# A nanobody against a LAGLIDADG domain-containing protein

The target is a homing endonuclease LAGLIDADG domain-containing protein from Chloroflexota, possibly just one domain of it. The site is a set of strands with adjoining loops and helices.

Target sequence: MQKVYLRNKPKQVAEYPSLANEKILHFSLQDSLPAGHTLVLNTTFGTLSYLSCENGMPRLVRQEQFTNTEMSVLMPLLEMFPYYCPYEVLYGSFYGDGKISEANTARGRERLEQAEIEGTWDQELRPIRCALSRTRLKIRAFGIDISSILATGYILLVSGQSIREEAMSR

Starting nanobody: EVQLVESGGGLVQPGGSLTLSCAASGFTVSSYNMAWYRQAPGKKRELVAFISTYGVTIYMDSVKGRFTISRDNAKNSVYLQMNSLRAEDTAVYYCAANDSDGDFDSWGQGTLVTVSS

The predicted pose of the binder on its target:
């Protein structure tokens, strides 16, 4: 199955601090998940849970624990879905303790522009790429993947077909 | 040896169509994200179209509805079908491949597309 995602940015920031009380976040991924399925993120414990709703009852299908570092790259990917997440957003979140804000993004952009001038781009991105790689290995259990877009950023992918060979094994 | 070779560029009138091809060797196109980029004179290289290993596609806004990226695994090739071409589409078009983790990439040499009456 082939899906086409339009290049459209949702609002990035809900002026932020109302999130100080949100410990449980729900993601429907704009109906990219099967009907009745949802992702629930507990930001306090770094736990992502995949729930199905069959016969009106939620059922836990899969759960994974993410470190703070992994959460810092996963959160912007979830928030930017279905669109790609630019490097500066990932960088800002990674070094901003997972906080997605215009200020963190602007700092990330500035740092990455300087890294390009200094020839240190790969070194500056390596910790973020490592976190993305670890996050990718865990989130694939949910039928979700993370893909690099060369010279652009990363995107969270949910296909029409499951990619969960190990997720199926229980 | 990994290689990407673009072809199909040329001169076309506004409103015309053109198909770019990218032949890959040294790897299978089904195993990598594939994309087309373009660079107009005096401008930065920009993403035009992207296709993931799962067939998910992304297009820049200005080409949405006019361009289509596709992959032919049997020919180990990627295509960019360009319709309703405009003068601002004039650029060198590059095929690129990268892995999902962003650890390595490969670029083609580019093919020139000129849209002019």
């Amino acid at each position: 199955m082939q899906k086409v995602y339009l290049r459209n940015k949702p609002k990035q920031v809900a002026e932020y601090p109302s999130l100080a009380n949100e410990k449980i976040l729900h993601f429907s991924l704009q109906d990219s998940l099967p009907a009745g399925h949802t992702l629930v993120l507990n930001t306090t414990f770094g736990t992502l849970s995949y729930l199905s709703c069959e016969n009106g009852m939620p059922r836990l299908v899969r759960q994974e624990q993410f470190t703070n570092t992994e959460m810092s790259v996963l959160m912007p990917l979830l928030e930017m879905f279905p669109y790609y997440c630019p490097y500066e957003v990932l960088y800002g979140s990674f070094y901003g303790d997972g906080k997605i804000s215009e200020a963190n993004t602007a700092r990330g952009r500035e740092r990455l522009e300087q890294a390009e001038i200094e020839g240190t781009w790969d070194q500056e991105l390596r910790p973020i790429r490592c976190a993305l790689s670890r996050t990718r290995l865990k989130i694939r259990a949910f039928g979700i993947d993370i893909s690099s877009i060369l010279a652009t950023g990363y995107i969270l992918l949910v296909s029409g077909q499951s990619i969960r060979e190990e997720a199926m094994s229980r | 040896e990994v290689q990407l070779v673009e072809s199909g560029g040329g001169l076309v009138q506004p409103g015309g169509s053109l198909t770019l091809s990218c032949a890959a060797s040294g790897f299978t196109v089904s195993s990598y994200n594939m994309a087309w980029y373009r660079q107009a004179p005096g401008k930065k290289r920009e993403l035009v179209a992207f296709i993931s290993t799962y067939g998910v596609t992304i297009y820049m806004d200005s080409v949405k509805g006019r361009f289509t990226i596709s992959r032919d695994n049997a020919k180990n090739s990627v295509y960019l079908q360009m319709n309703s071409l405009r003068a601002e589409d004039t650029a060198v078009y590059y095929c690129a491949a990268n892995d999902s983790d962003g650890d390595f990439d490969s670029w083609g040499q580019g093919t020139l597309v000129t849209v002019s009456s």

Numbering runs sequentially along each chain, with no antibody scheme, and all replacements are in the nanobody. Every structure and verdict on binding here is predicted, and none has been measured.

## CDR3 along the target strand

The first candidate puts glycine in place of Ser100, which rests against target Arg136 and Ser147 and pairs backbone to backbone with target Ser148. The replacement is predicted to be harmless but no real gain, and it is not kept. The packing goes while the backbone hydrogen bond stays, suggesting that the main chain does the work here.

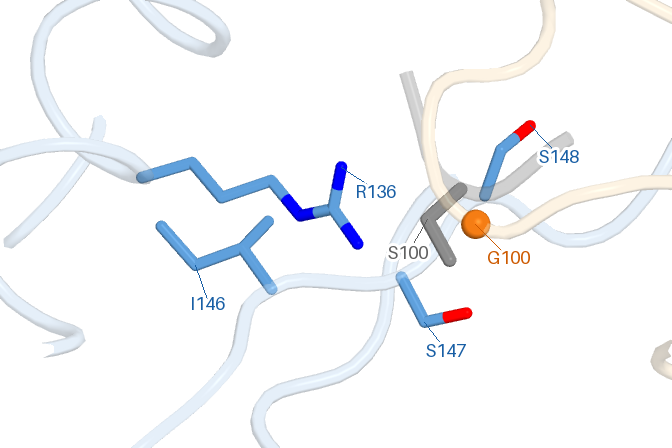
Glycine in place of Ser100, with the old residue gray, the new one orange, and target Arg136, Ser147 and Ser148 blue. Only one of the repeated predictions is pictured each time, with dashes for its possible hydrogen bonds; some don't hold up in repeat predictions, and the text doesn't count them.

Next come phenylalanine in place of Asn98 and aspartate in place of Gly102. The asparagine hydrogen-bonds to target Ser148 and touches Leu150, while the glycine only grazes target Arg129, Ser148 and Tyr154. The pair is predicted to improve binding and becomes the best design so far. Phe98 lies against target Ser148, Ile149 and Leu150, and Asp102 hydrogen-bonds to target Ser148 and Tyr154. Nanobody Asp101 gains a salt bridge to target Arg140, though nanobody Asn33 and Tyr54 each lose a hydrogen bond. Plausibly the ring covers a hydrophobic patch while the carboxylate takes over the polar work, but neither can be credited alone.

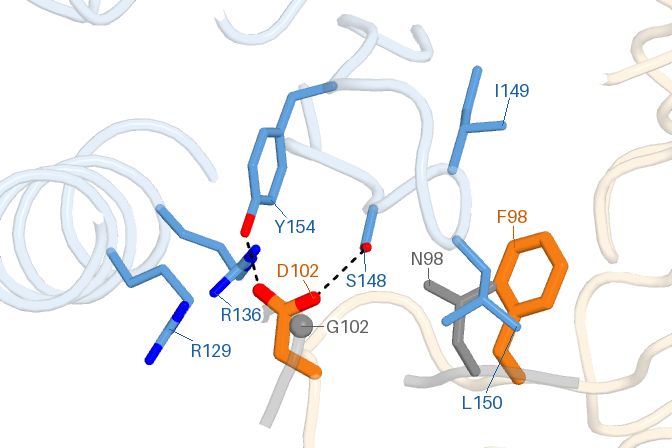
Phenylalanine in place of Asn98 and aspartate in place of Gly102, with target Ser148, Ile149, Leu150 and Tyr154.

## CDR2 and the flanks of CDR3

On that background, serine goes in place of Gly55, which brushes target Met1, and glutamate in place of Asp105, which leans on target Leu150. This is a poorer predicted binder. Ser55 finds no lasting partner, Glu105 still meets the leucine, and nanobody Asp102 stops packing against target Tyr154. These small changes do not clearly explain the result.

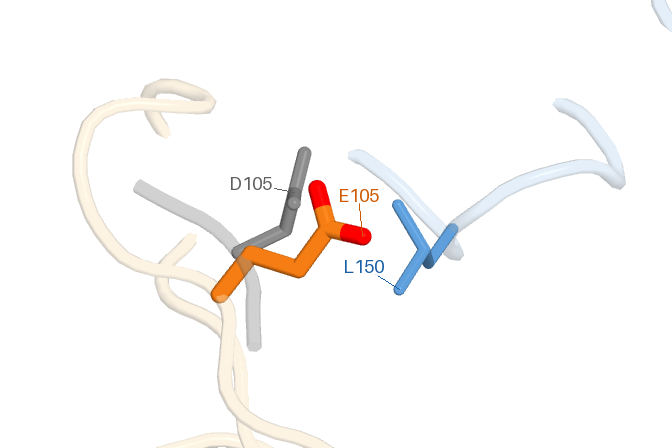
Glutamate in place of Asp105, beside target Leu150.

Another candidate combines phenylalanine in place of Tyr59 with glycine in place of Ser100. The tyrosine touches target Tyr5 and makes backbone hydrogen bonds to target Val4 and Leu6; the serine now bonds to target Arg136, Ser147 and Ser148. Together they are expected to hurt badly, and the nanobody cannot be placed reliably. Glycine alone is tolerated in the starting design, which casts suspicion on Phe59, but the background has changed.

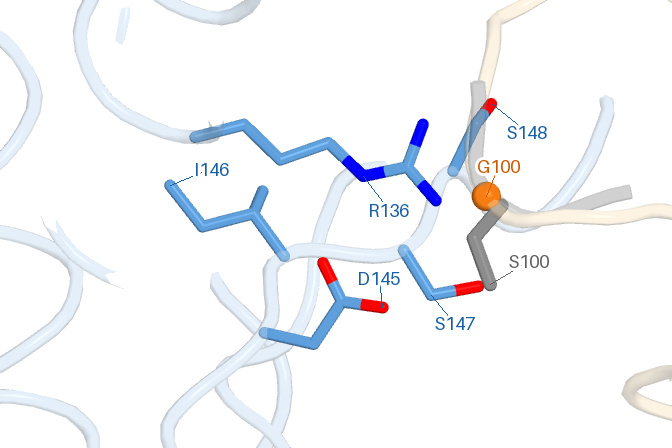
Glycine in place of Ser100, near target Arg136 and the stretch from Asp145 to Ser148.

## The patch at target Ile149 and Leu150

Leucine in place of Phe98 comes with isoleucine in place of Asp105. Both old residues touch target Leu150, and the ring also covers target Ser148 and Ile149. The result is a far poorer predicted binder. With no trustworthy complex to inspect, we can only infer that hydrophobic character alone is not enough here.

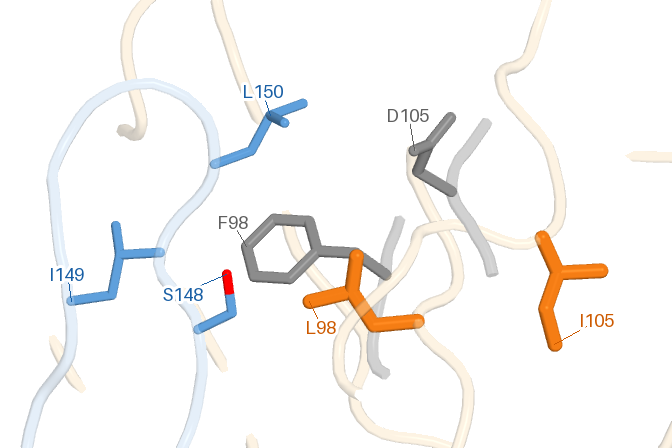
Leucine in place of Phe98 and isoleucine in place of Asp105, with target Ser148, Ile149 and Leu150.

Arginine in place of Phe98 changes only the residue over those three target positions. It is predicted to impair binding severely. No dependable arrangement emerges, perhaps because a flexible, charged side chain is costly to bury against isoleucine and leucine.

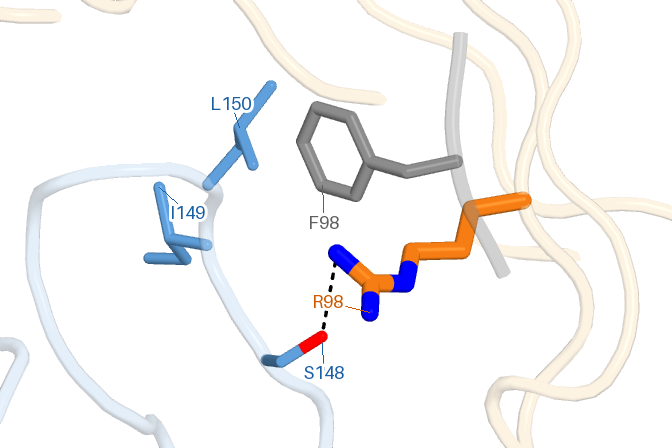
Arginine in place of Phe98, with target Ser148, Ile149 and Leu150.

## The CDR2 edge

Glutamine goes in place of Tyr54, which at this stage rests on target Leu157. This replacement is expected to help and is carried forward. Gln54 has no persistent contact, but nanobody Leu47 now reaches target Tyr84 and Thr152, and CDR2 gives up contacts with target Gln2 and Val4. Removing the ring may let the framework settle closer, although the local contacts offer no direct explanation.

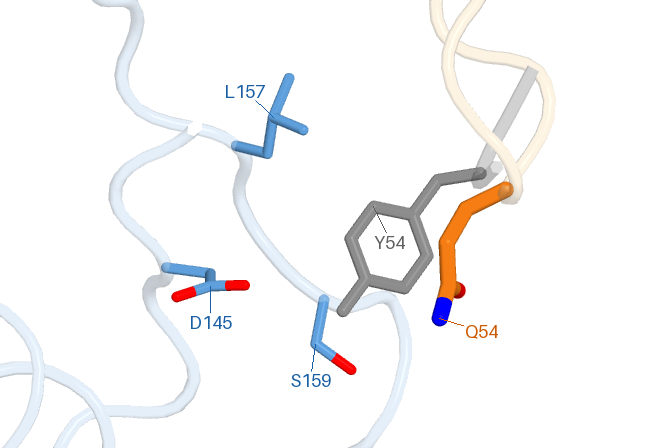
Glutamine in place of Tyr54, near target Asp145, Leu157 and Ser159.

## CDR3 from tip to base

Glycine in place of Ser100 is now paired with phenylalanine in place of Asp101. The serine bonds to target Arg136, Ser147 and Ser148, and the aspartate forms a salt bridge with that arginine. The combination is predicted to be very harmful. Gly100 keeps the backbone pairing and Phe101 lies against the arginine, but the nanobody shifts and its Leu47, Phe98 and Asp102 lose some packing. The missing charge pair is a likely cause, though it is not isolated.

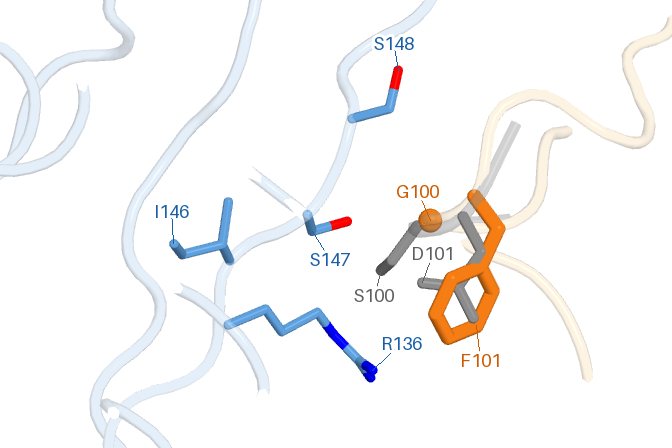
Glycine in place of Ser100 and phenylalanine in place of Asp101, with target Arg136, Ser147 and Ser148.

Then comes isoleucine in place of Phe98, the ring spanning target Ser148 to Leu150. Predicted binding is greatly impaired, and the complex is too uncertain to read. Since isoleucine is also hydrophobic, the reach and flat face of phenylalanine probably matter, which would fit the leucine and arginine candidates too.

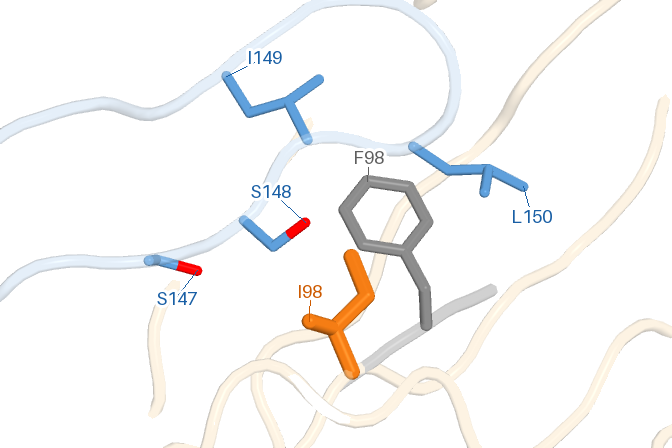
Isoleucine in place of Phe98, beside target Ser147 through Leu150.

At the base of the loop, tyrosine goes in place of Ala96, which scarcely reaches target Leu150. This is expected to hurt a great deal. Tyr96 does meet the leucine, but the nanobody moves and its Phe98 loses hold of target Ser148 and Leu150. The new ring seems to compete for space that is already well used.

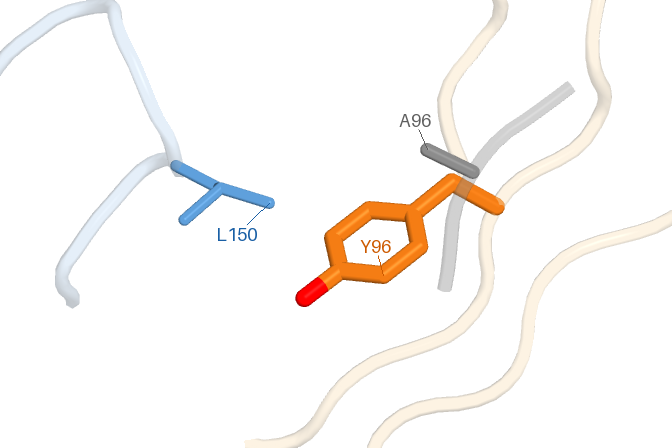
Tyrosine in place of Ala96, beside target Leu150.

The next candidate has glycine in place of Ser100, still bonded to target Arg136, Ser147 and Ser148, and asparagine in place of Asp105, against target Leu150. It is a better predicted binder and becomes the best design so far. Gly100 gives up target Ser147 but keeps both backbone hydrogen bonds, and Asn105 stays on the leucine. Shedding a charge beside a hydrophobic residue could be the benefit. However, glycine is tested alone only in the starting design, so it may contribute here as well.

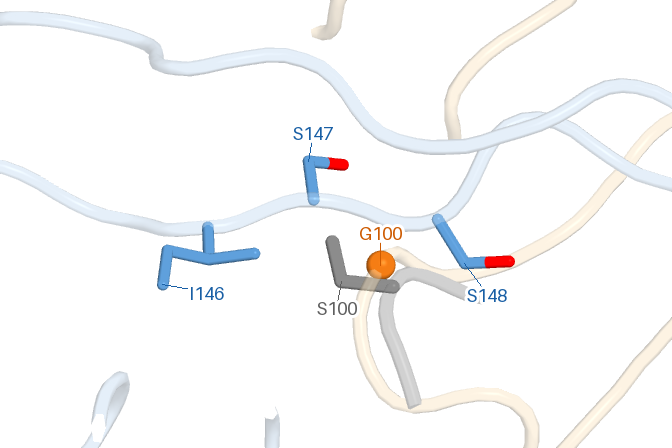
Glycine in place of Ser100, alongside target Ile146, Ser147 and Ser148.

## Around target Ser148 and the neighboring helix

Tyrosine goes in place of Asp102, which hydrogen-bonds to target Ser148 and Tyr154. The replacement is predicted to be strongly harmful. The ring touches target Arg129, Ser148, Leu150 and Tyr154, yet the nanobody shifts, breaking the links from its Gly100 to target Arg136 and its Asp101 to target Arg140. Added packing apparently cannot repay the disruption of this polar network.

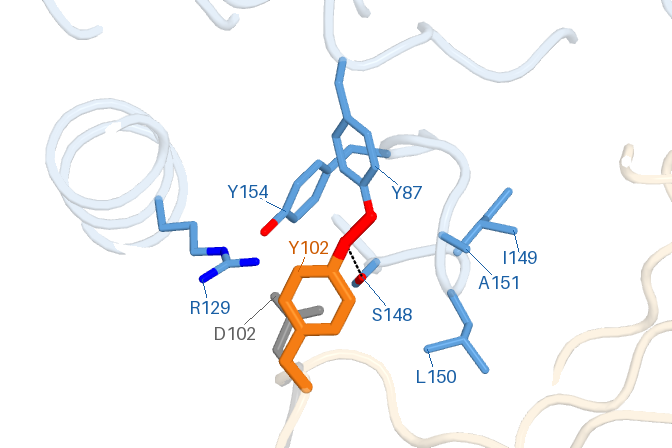
Tyrosine in place of Asp102, with the old nanobody laid onto the new pose, among target Arg129, Ser148, Leu150 and Tyr154.

Aspartate in place of Asn33 accompanies serine in place of Gly100. The CDR1 asparagine hydrogen-bonds to target Ser147, and the glycine backbone to target Arg136 and Ser148. These are predicted to impair binding. Asp33 merely skims target Ser148, while Ser100 touches target Ser147 and keeps the strand pairing but lacks the bond to the arginine. The salt bridge to target Arg140 also goes. Lost polar contacts probably account for it, and either replacement could be responsible.

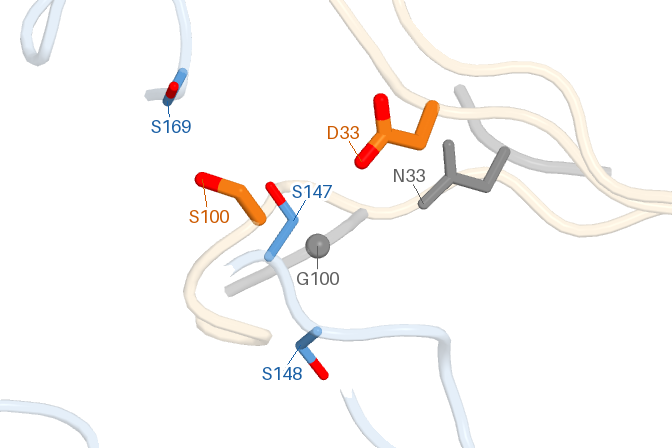
Aspartate in place of Asn33 and serine in place of Gly100, with target Ser147 and Ser148.

Valine in place of Ala96, at the fringe of target Leu150, is tried with tryptophan in place of Asp101, which now bridges target Arg136 and Arg140. This makes a much poorer predicted binder. Val96 remains peripheral, and Trp101 spreads over target Leu132, Ser133, Arg136 and Tyr154 in a shifted complex. As with phenylalanine at 101, a ring seems a poor exchange for charge pairing, though again a second replacement is present.

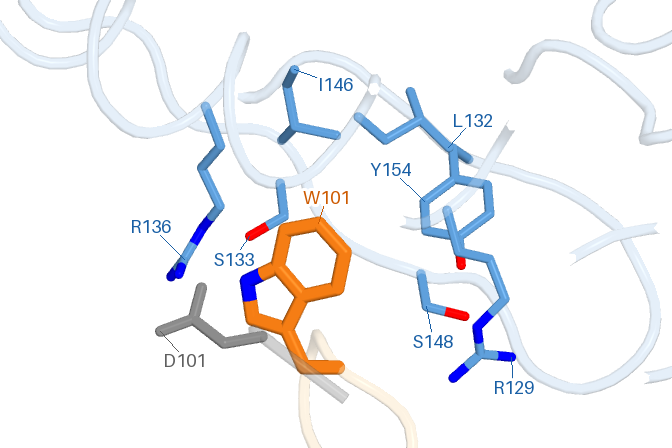
Tryptophan in place of Asp101, with target Leu132, Ser133, Arg136 and Tyr154.

## CDR2 with the strand and loop contacts

Lysine goes in place of Tyr59, now only lightly touching target Tyr83, and asparagine in place of Gly100, whose backbone bonds to target Arg136 and Ser148. The pair is expected to hurt. Lys59 stays marginal, while Asn100 keeps those bonds and adds others to target Asp145 and Ser147. The nanobody shifts, but the contacts themselves do not explain the decline.

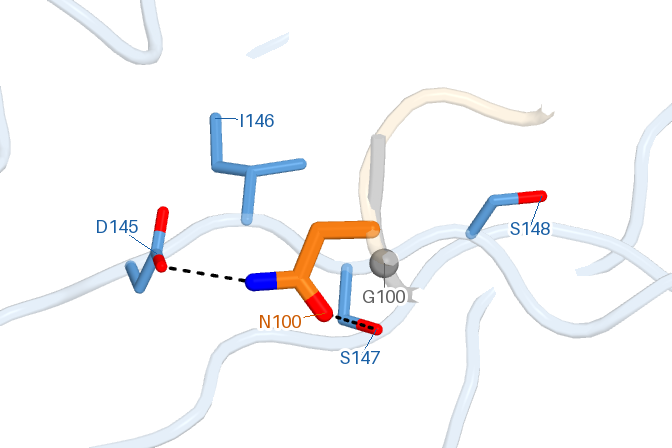
Asparagine in place of Gly100, beside target Asp145 through Ser148.

Leucine in place of Gln54, which has no stable partner, is combined with aspartate in place of Asn105, which sits against target Leu150. This is predicted to be harmful. Leu54 just grazes target Ser159, and Asp105 retains the contact with target Leu150. The result fits a preference for no charge at 105, but a hydrophobic residue at 54 could also be the cost.

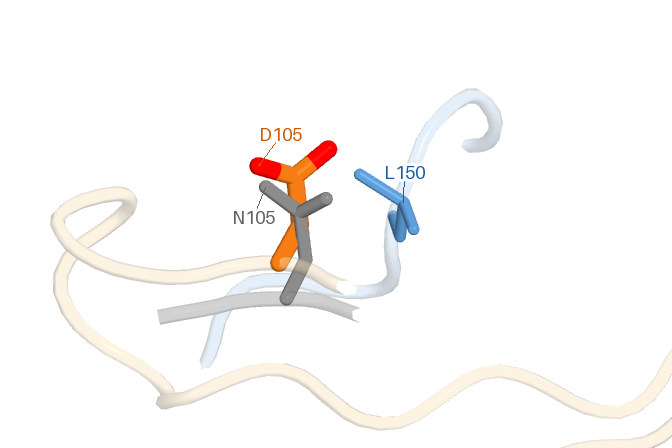
Aspartate in place of Asn105, beside target Leu150.

## The whole interface

The best design overall carries Gln54, Phe98, Gly100, Asp102 and Asn105. It is a far better predicted binder than the starting nanobody, with a confidently modelled interface.

Its sequence: EVQLVESGGGLVQPGGSLTLSCAASGFTVSSYNMAWYRQAPGKKRELVAFISTQGVTIYMDSVKGRFTISRDNAKNSVYLQMNSLRAEDTAVYYCAAFDGDDDFNSWGQGTLVTVSS

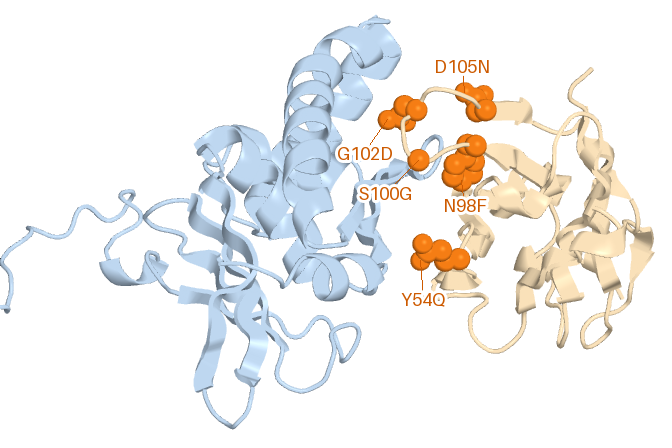
The whole final complex, with the target pale blue, the nanobody pale orange, and side chains that differ from the start as orange spheres.

The predictions favor a binder that encloses target Ile149 and Leu150, using an aromatic ring at 98 together with framework Tyr37, Leu47, Phe50 and Trp107. Nanobody Val56 and Ile58 extend this hydrophobic surface to target Leu157 and Ile155. Beside it, they favor a compact, polar CDR3 tip: glycine at 100 pairing its backbone with target Ser148, aspartate at 101 facing target Arg136 and Arg140, and aspartate at 102 bonding to target Ser148 and Tyr154. Neutral amides appear to suit binder position 54 and, less certainly, 33 and 105.

They disfavor aliphatic or positively charged substitutes for Phe98, and bulky rings at 96, 102 and probably 101. Those rings make contacts of their own, but the candidates carrying them shift and lose interactions that seem to matter more.